# Nanobody changes against the cell fate regulator YlbF

Target, YlbF (YheA/YmcA/DUF963 family) from Halanaerobium: MATVMEYAEDLAEAIVDSQEFQDLREKEEKMVEDEDAKTMLDELNAKYQQAQMMQQNGQQMSDEQKQELQVMEQKMKQNDKIAEFYEAQNHFNQLMNSVNQVITQKLQGQEEDAE

Starting nanobody, numbered sequentially along the chain: EVQLQASGGGFVQPGGSLRLSCAASGASGFATAMGWFRQAPGKEREFVSAISINFPALHYYADSVKGRFTISRDNSKNTVYLQMNSLRAEDTATYYCAWMLLVRGKPYFSYWGQGTQVTVSS

Modelled complex:
């Protein structure tokens, strides 16, 4: 009979081999290789760096500047490669939540039985 | 509105320790991690460490701090900590807490708050 840690190692291997993890890795690569996606991420990053410099100098972003950042963020989410990455991330998160739920439901069942 | 508040900086002698904390309010729509950057006067901003937002929590460190710094997060996911041990003069910088999109340990997007000063006197 395998130990808890042996089962954990088997589970980790299964997670790495899962379609969800493989899709996530693929979409990550496609996102960072896509020129439009990379440009959007670089531009948004640069804008936040500028905001950080303003904040260091005691300045605040205007409402117009804050709205510009929101528009940039919404536009970024609509990029096909960025959207596919976050969709793959969500599917992987769902897998991991399901794994966690199996464990927590089992443990919580022991607490309820003890009552 | 997303806000990040870093605290815990100070003066420390070489070899000493400090613990930084970052409290977050609001939700990040893009980040996959929370973490820390630092910037010394006249130098470029440098990635220090990050911890992934979702289960399982993955921990990332710049080579320059690996083994000396430990990132952690509370169970509510609203506060991230950076335990800095064996501090050196080159760790002197303003440390900024940030939400990050990390791809294989590289930040492609970051959104940060106010910094906290760490000074390691030589």

Nothing here was measured: all structures and effects on binding were computed.

## F30→V + F109→T + Y111→W

After F30→V + F109→T + Y111→W, the binder showed a predicted loss in affinity relative to the starting design. In CDR1, F30 had rested against target E73, M76, K77 and Y86. Valine touched target L44 and M76 and kept the backbone hydrogen bond to Y86.

In CDR3, F109 had covered target L44 and Y48, whereas threonine only grazed L41 and N45. W111 met target Y48 as tyrosine had. Shrinking two aromatic side chains probably left hydrophobic surface uncovered, though no single change could be blamed. The starting design remained the template, the best design so far.

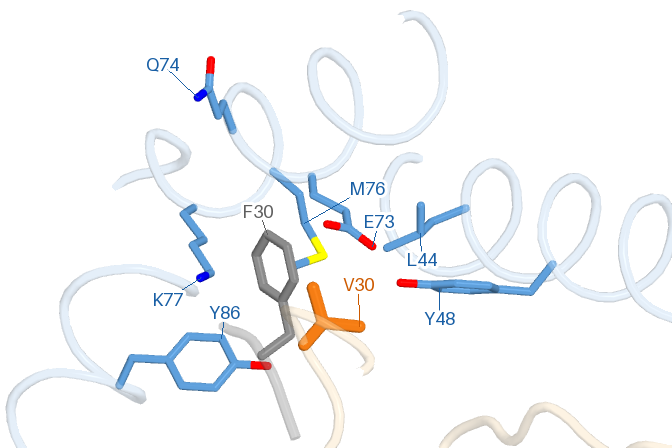
F30→V beside target L44, E73, M76, K77 and Y86, with the old side chain gray, the new one orange and target residues blue. Throughout, dashed lines are the polar contacts of just the one model drawn; only those that persist from model to model count as bonds in the text.

## F109→I

The F109→I mutant was predicted to be beneficial for binding. Phenylalanine had contacted target L44 and Y48, while isoleucine settled against L41, L44 and N45. A branched aliphatic side chain may have fitted this leucine-lined helical surface better than a flat ring.

Binder F30 also shifted, leaving target E73, M76 and K77 for Y48, and binder L101 reached target Y86. This mutant became the template.

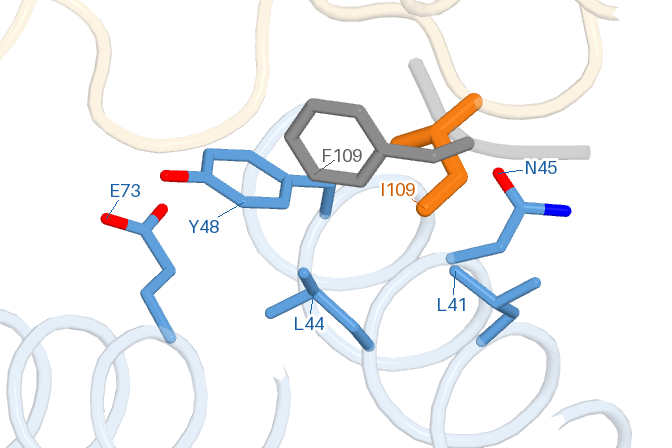
F109→I beside target L41, L44, N45 and Y48.

## G29→H + S52→R + M100→I

Introducing G29→H + S52→R + M100→I gave tighter predicted binding. In CDR1, histidine preserved glycine's backbone hydrogen bond to target K77 and added contact with E73. In CDR2, serine had scarcely reached target N93, but arginine hydrogen-bonded to Q89 and N93 and lay against F92. Its length and guanidinium group seemed suited to amide side chains flanking an aromatic ring.

Binder N54 gained a hydrogen bond to target N93 too. Neither methionine nor isoleucine at CDR3 position 100 touched the target consistently. This mutant could not apportion the credit, and all three changes entered the template.

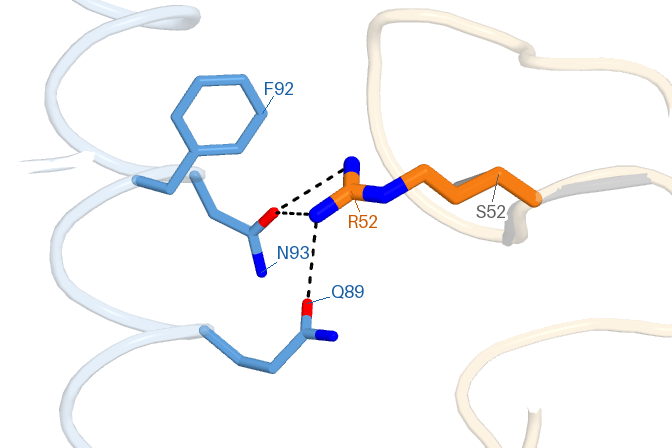
S52→R beside target Q89, F92 and N93, with the old binder laid onto the new pose.

## Y111→N

Y111→N sharply lowered the predicted affinity relative to the template. This CDR3 tyrosine had leaned on target Y48 and Q52 and hydrogen-bonded to Q55. Asparagine kept only Y48, presumably being too short to span the site.

In CDR2, binder R52 and N54 lost their hydrogen bonds to target N93, and R52 left target F92. A new bond from binder Y108 to target D42 evidently did not compensate. Y111 stayed.

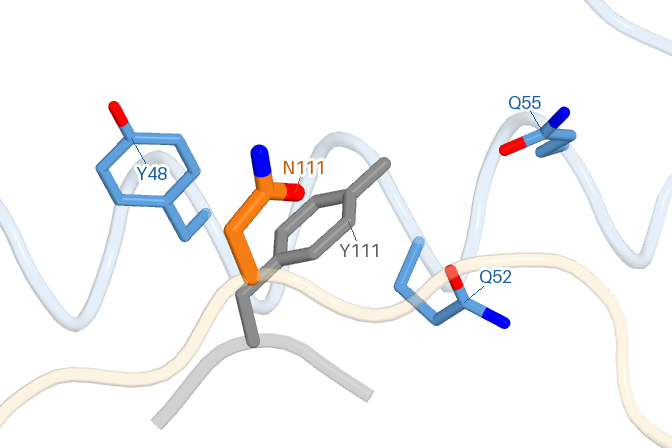
Y111→N beside target Y48, Q52 and Q55.

## F55→N

With F55→N, predicted binding weakened. The CDR2 phenylalanine had sat on target M96, a favorable pairing of an aromatic ring with a sulfur-containing side chain. Asparagine contacted target N93 instead, and binder R52 and N54 lost their hydrogen bonds to that residue. The ring may have helped hold the loop against the helix, and it was retained.

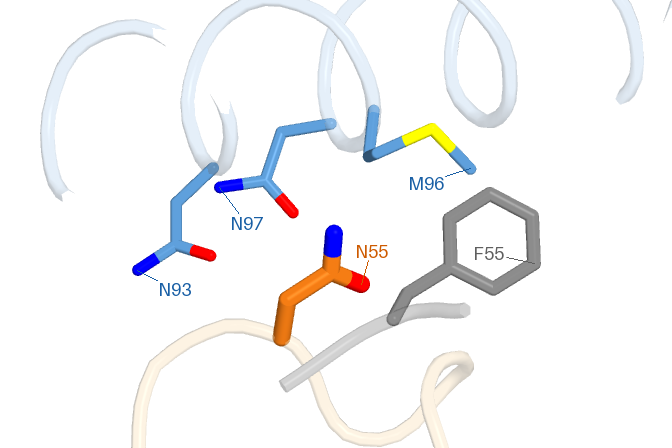
F55→N beside target N93, M96 and N97.

## R104→L

After R104→L, the model gave a loss in affinity relative to the template. The CDR3 arginine had touched target E28. Leucine touched both E28 and E29 and made a backbone hydrogen bond to E28, so the local contacts alone did not explain the result.

Removing a positive charge beside glutamates may have been costly. Binder R52 and N54 also lost their bonds to target N93. The template kept R104.

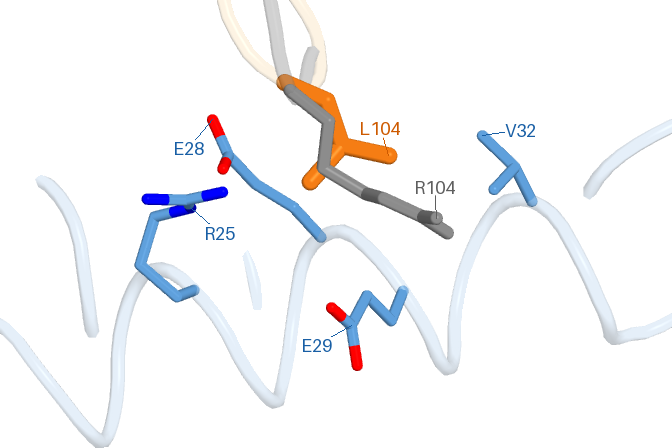
R104→L beside target R25, E28, E29 and V32.

## R52→N

The computed verdict on R52→N was detrimental. Arginine had bonded to target Q89 and N93 and covered F92, while asparagine only brushed Q89 and N93. Binder N54 lost its bond to target N93, and binder P56 left target M96.

Made alone, this change showed that arginine mattered in the template. Hydrogen-bonding ability was apparently insufficient without the reach to use it, and R52 stayed.

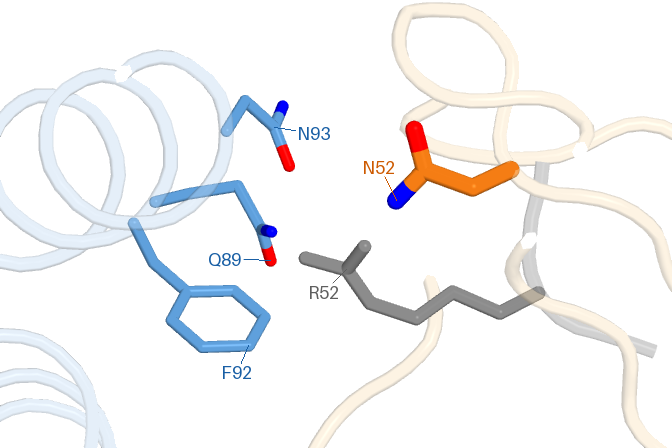
R52→N beside target Q89, F92 and N93.

## R52→G + V103→L + I109→F

Introducing R52→G + V103→L + I109→F gave much looser predicted binding. Glycine made none of arginine's contacts, and binder N54 again lost its bond to target N93. In CDR3, L103 met target E28, M31, V32 and F85 just as valine had. F109 likewise matched isoleucine, which in this template touched target L41, L44, N45 and Y48.

Binder F30 returned from target Y48 to E73, M76 and K77. Losing arginine was the most visible cost, but the bulkier CDR3 residues may have contributed. None of these changes was kept.

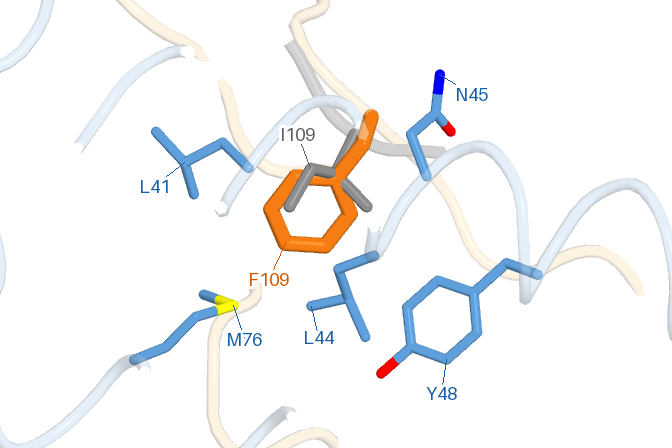
I109→F beside target L41, L44, N45, Y48 and M76.

## L101→R

L101→R greatly lowered the modelled affinity. This CDR3 leucine had rested on target F85, and with arginine the binder could not be placed reliably, so no new contacts could be read. A long, charged side chain was probably hard to accommodate at this hydrophobic spot. L101 remained.

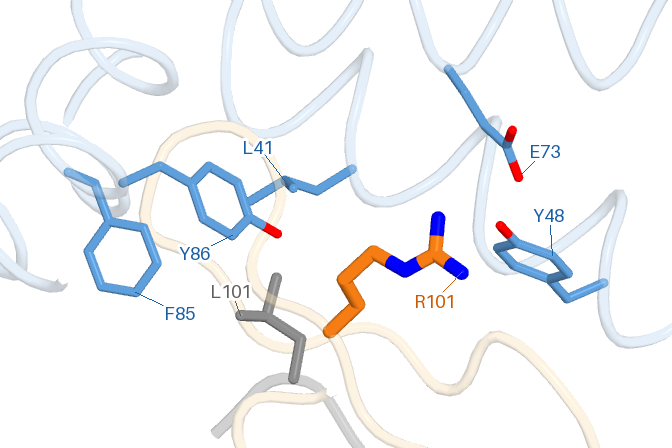
L101→R beside target L41, F85 and Y86, with the mutant laid onto the template's pose.

## H29→F + R52→L + Y111→R

With H29→F + R52→L + Y111→R, binding was predicted to weaken. F29 spread across target E73, M76 and K77 but lacked the backbone hydrogen bond to K77 seen with histidine. L52 hardly reached target N93 and had no side-chain donors to replace arginine's. R111 retained target Y48 but gave up Q52 and Q55.

Binder Y108 gained bonds to target D42 and N45. The polar contacts lost at the changed positions plausibly outweighed these, and the template stood.

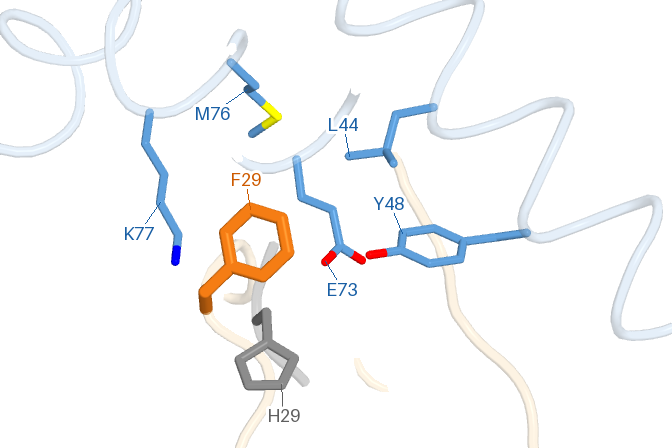
H29→F beside target E73, M76 and K77.

## Y111→T

After Y111→T, predicted affinity fell below the template's. Threonine, like asparagine, held on to target Y48 but missed Q52 and Q55. The penalty was smaller than with asparagine, perhaps because the CDR2 bonds to target N93 survived. Both single changes suggested that the site needed tyrosine's long ring and terminal hydroxyl, so Y111 was kept.

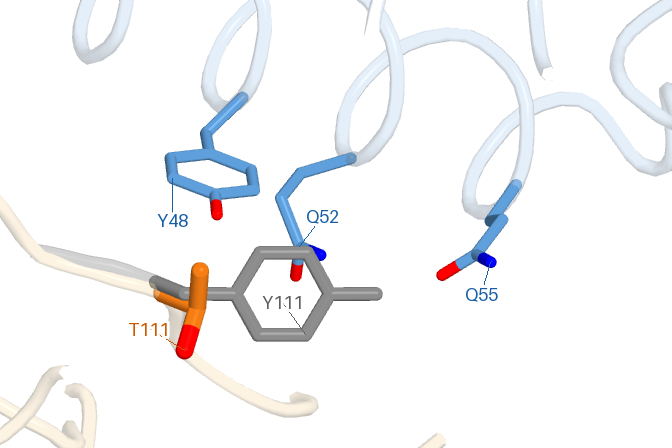
Y111→T beside target Y48, Q52 and Q55.

## R52→S + R104→L + I109→F

The R52→S + R104→L + I109→F mutant was judged detrimental to predicted binding. Serine made no lasting target contact, and binder N54 lost its bond to target N93. L104 again touched target E28 and E29, with a backbone bond to E28.

F109 contacted target L44, N45 and Y48 but not L41, and neighboring S110 lost its backbone bond to target N45. Each change removed a residue favored in an earlier single comparison, so the cost may have been shared. The template was unchanged.

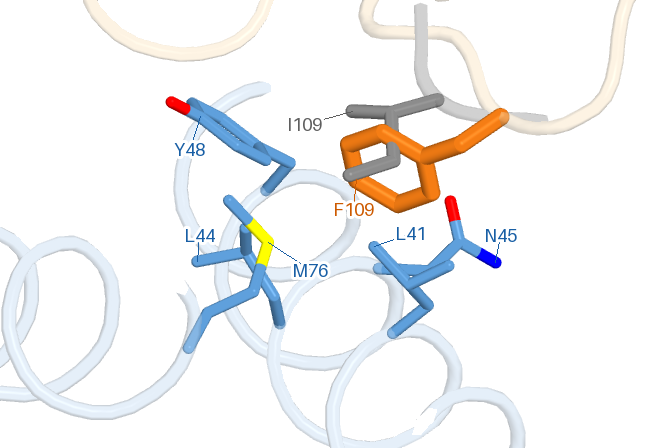
I109→F beside target L41, L44, N45, Y48 and M76.

## L101→P

Introducing L101→P gave far looser predicted binding. Leucine's contact with target F85 gave way to a complex with no dependable pose. Proline is short, restricts the backbone and lacks an amide hydrogen, so it may have distorted CDR3. Together with L101→R, this suggested that leucine supported both the loop's shape and its hydrophobic contact. It stayed in the template.

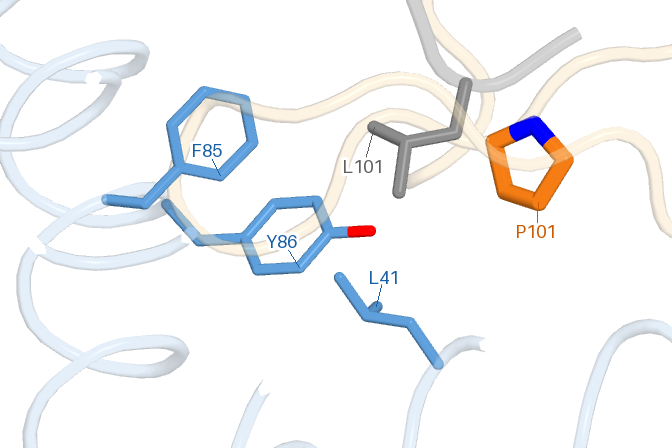
L101→P beside target L41, F85 and Y86, with the mutant laid onto the template's pose.

## V103→I + R104→L + I109→F

V103→I + R104→L + I109→F lowered the expected affinity steeply. I103 kept target M31 and V32 but lost valine's contacts with E28 and F85. L104 touched target E28 and E29, and F109 met L41, L44 and N45 but not Y48.

Although unchanged, binder R52 lost target Q89, F92 and N93. The CDR3 changes may together have shifted how the whole binder sat, and none was adopted.

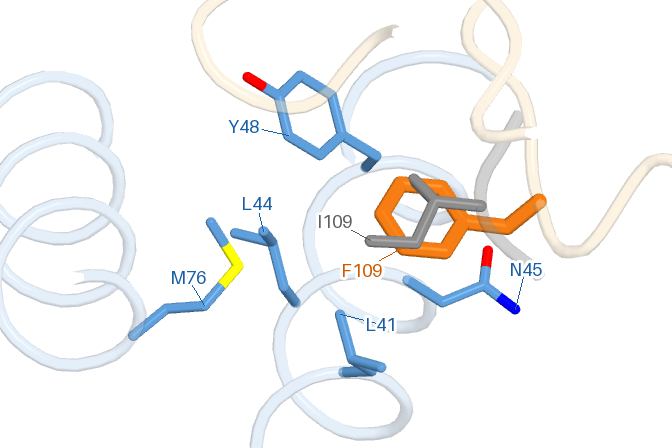
I109→F beside target L41, L44, N45, Y48 and M76.

## R52→Y + I109→V + S110→R

With R52→Y + I109→V + S110→R, predicted binding weakened greatly, and the model found no convincing placement. In the template, R52 had bonded to target Q89 and N93, I109 had covered the patch around target L41 and L44, and S110 had made a backbone bond to target N45.

Tyrosine lacked arginine's flexibility, valine offered less hydrophobic surface, and arginine at 110 added bulk near the helix. Without a pose, these remained conjectures. The template was retained.

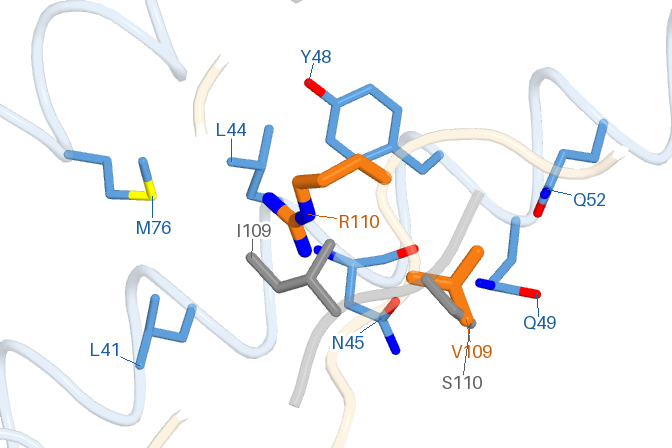
I109→V + S110→R beside target L41, L44, N45, Y48 and Q49, with the mutant laid onto the template's pose.

## H29→S + R104→G + I109→F

After H29→S + R104→G + I109→F, the binder showed a large predicted loss in affinity. S29 only skimmed target E73 and K77, which histidine had engaged. G104 made a backbone bond to target E28 but had no side chain to lay against it, and F109 missed target L41.

Binder R52 and N54 also let go of target N93. The loss probably reflected weakening across several loops, and the changes were dropped.

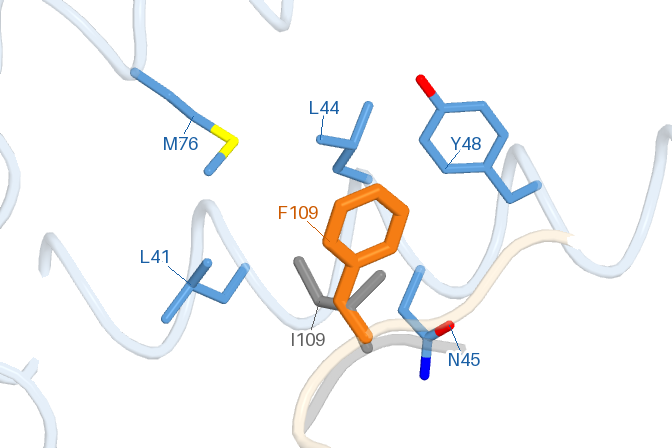
I109→F beside target L41, L44, N45, Y48 and M76.

## T32→A + V103→I + I109→L

The T32→A + V103→I + I109→L mutant was predicted to be strongly detrimental, and its pose was too uncertain to interpret. In the template, CDR1 residue T32 had touched target F85 and Q89, V103 had also met F85, and I109 had lain along target L41 and L44.

The changes were chemically modest, so their combined effect hinted at a close steric fit, without identifying which mattered. The template stood.

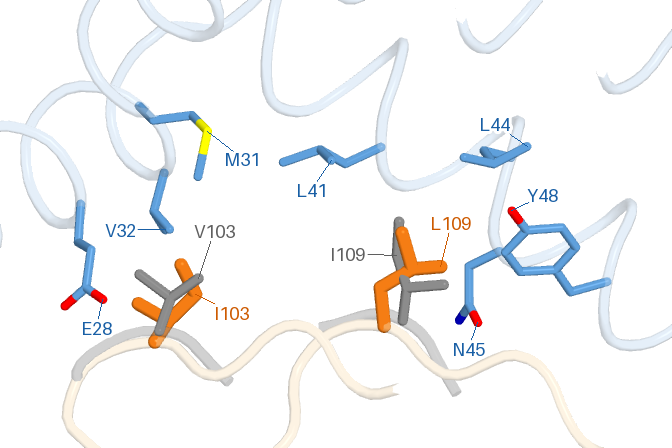
I109→L + V103→I beside target E28, M31, V32, L41, L44, N45 and Y48.

## The resulting design

The best design carried G29→H + S52→R + M100→I + F109→I. It was predicted to bind far better than the starting nanobody, with a confidently modelled interface.

Final sequence: EVQLQASGGGFVQPGGSLRLSCAASGASHFATAMGWFRQAPGKEREFVSAIRINFPALHYYADSVKGRFTISRDNSKNTVYLQMNSLRAEDTATYYCAWILLVRGKPYISYWGQGTQVTVSS

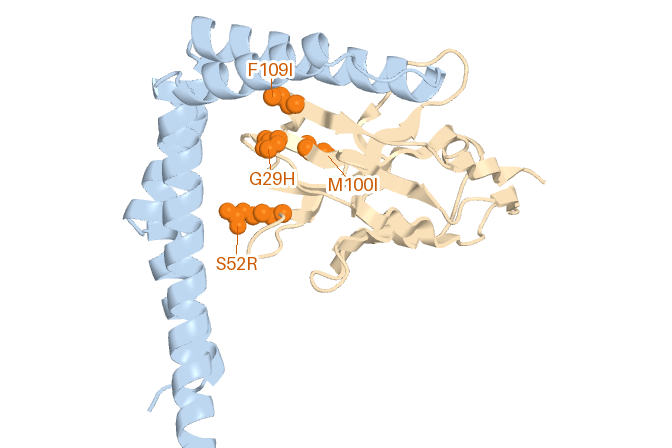
The whole final complex, with the target pale blue, the binder pale orange and side chains differing from the start as orange spheres.

## What the predictions favored on YlbF

The predictions favored aliphatic CDR3 residues on the target's hydrophobic patches: I109 against L41, L44 and Y48, and L101 against F85. Binder V103 and T32 also met target F85, though neither was changed alone. Tyrosine was preferred at binder position 111, where it reached past target Y48 to Q52 and Q55, and arginine at 104, beside target E28.

In CDR2, the model favored a long hydrogen-bond donor, R52, for target Q89 and N93, supported by binder N54 and by an aromatic F55 on target M96. Bonds to N93 often vanished in weaker mutants, even after distant changes. In CDR1, H29 and F30 made backbone bonds to target K77 and Y86, respectively, but the separate value of H29, like that of I100, was untested.

The predictions argued against arginine or proline at binder position 101, short polar residues at 52, 55 or 111, leucine at 104 and phenylalanine at 109. Extra local contacts were not enough when the rest of the interface loosened.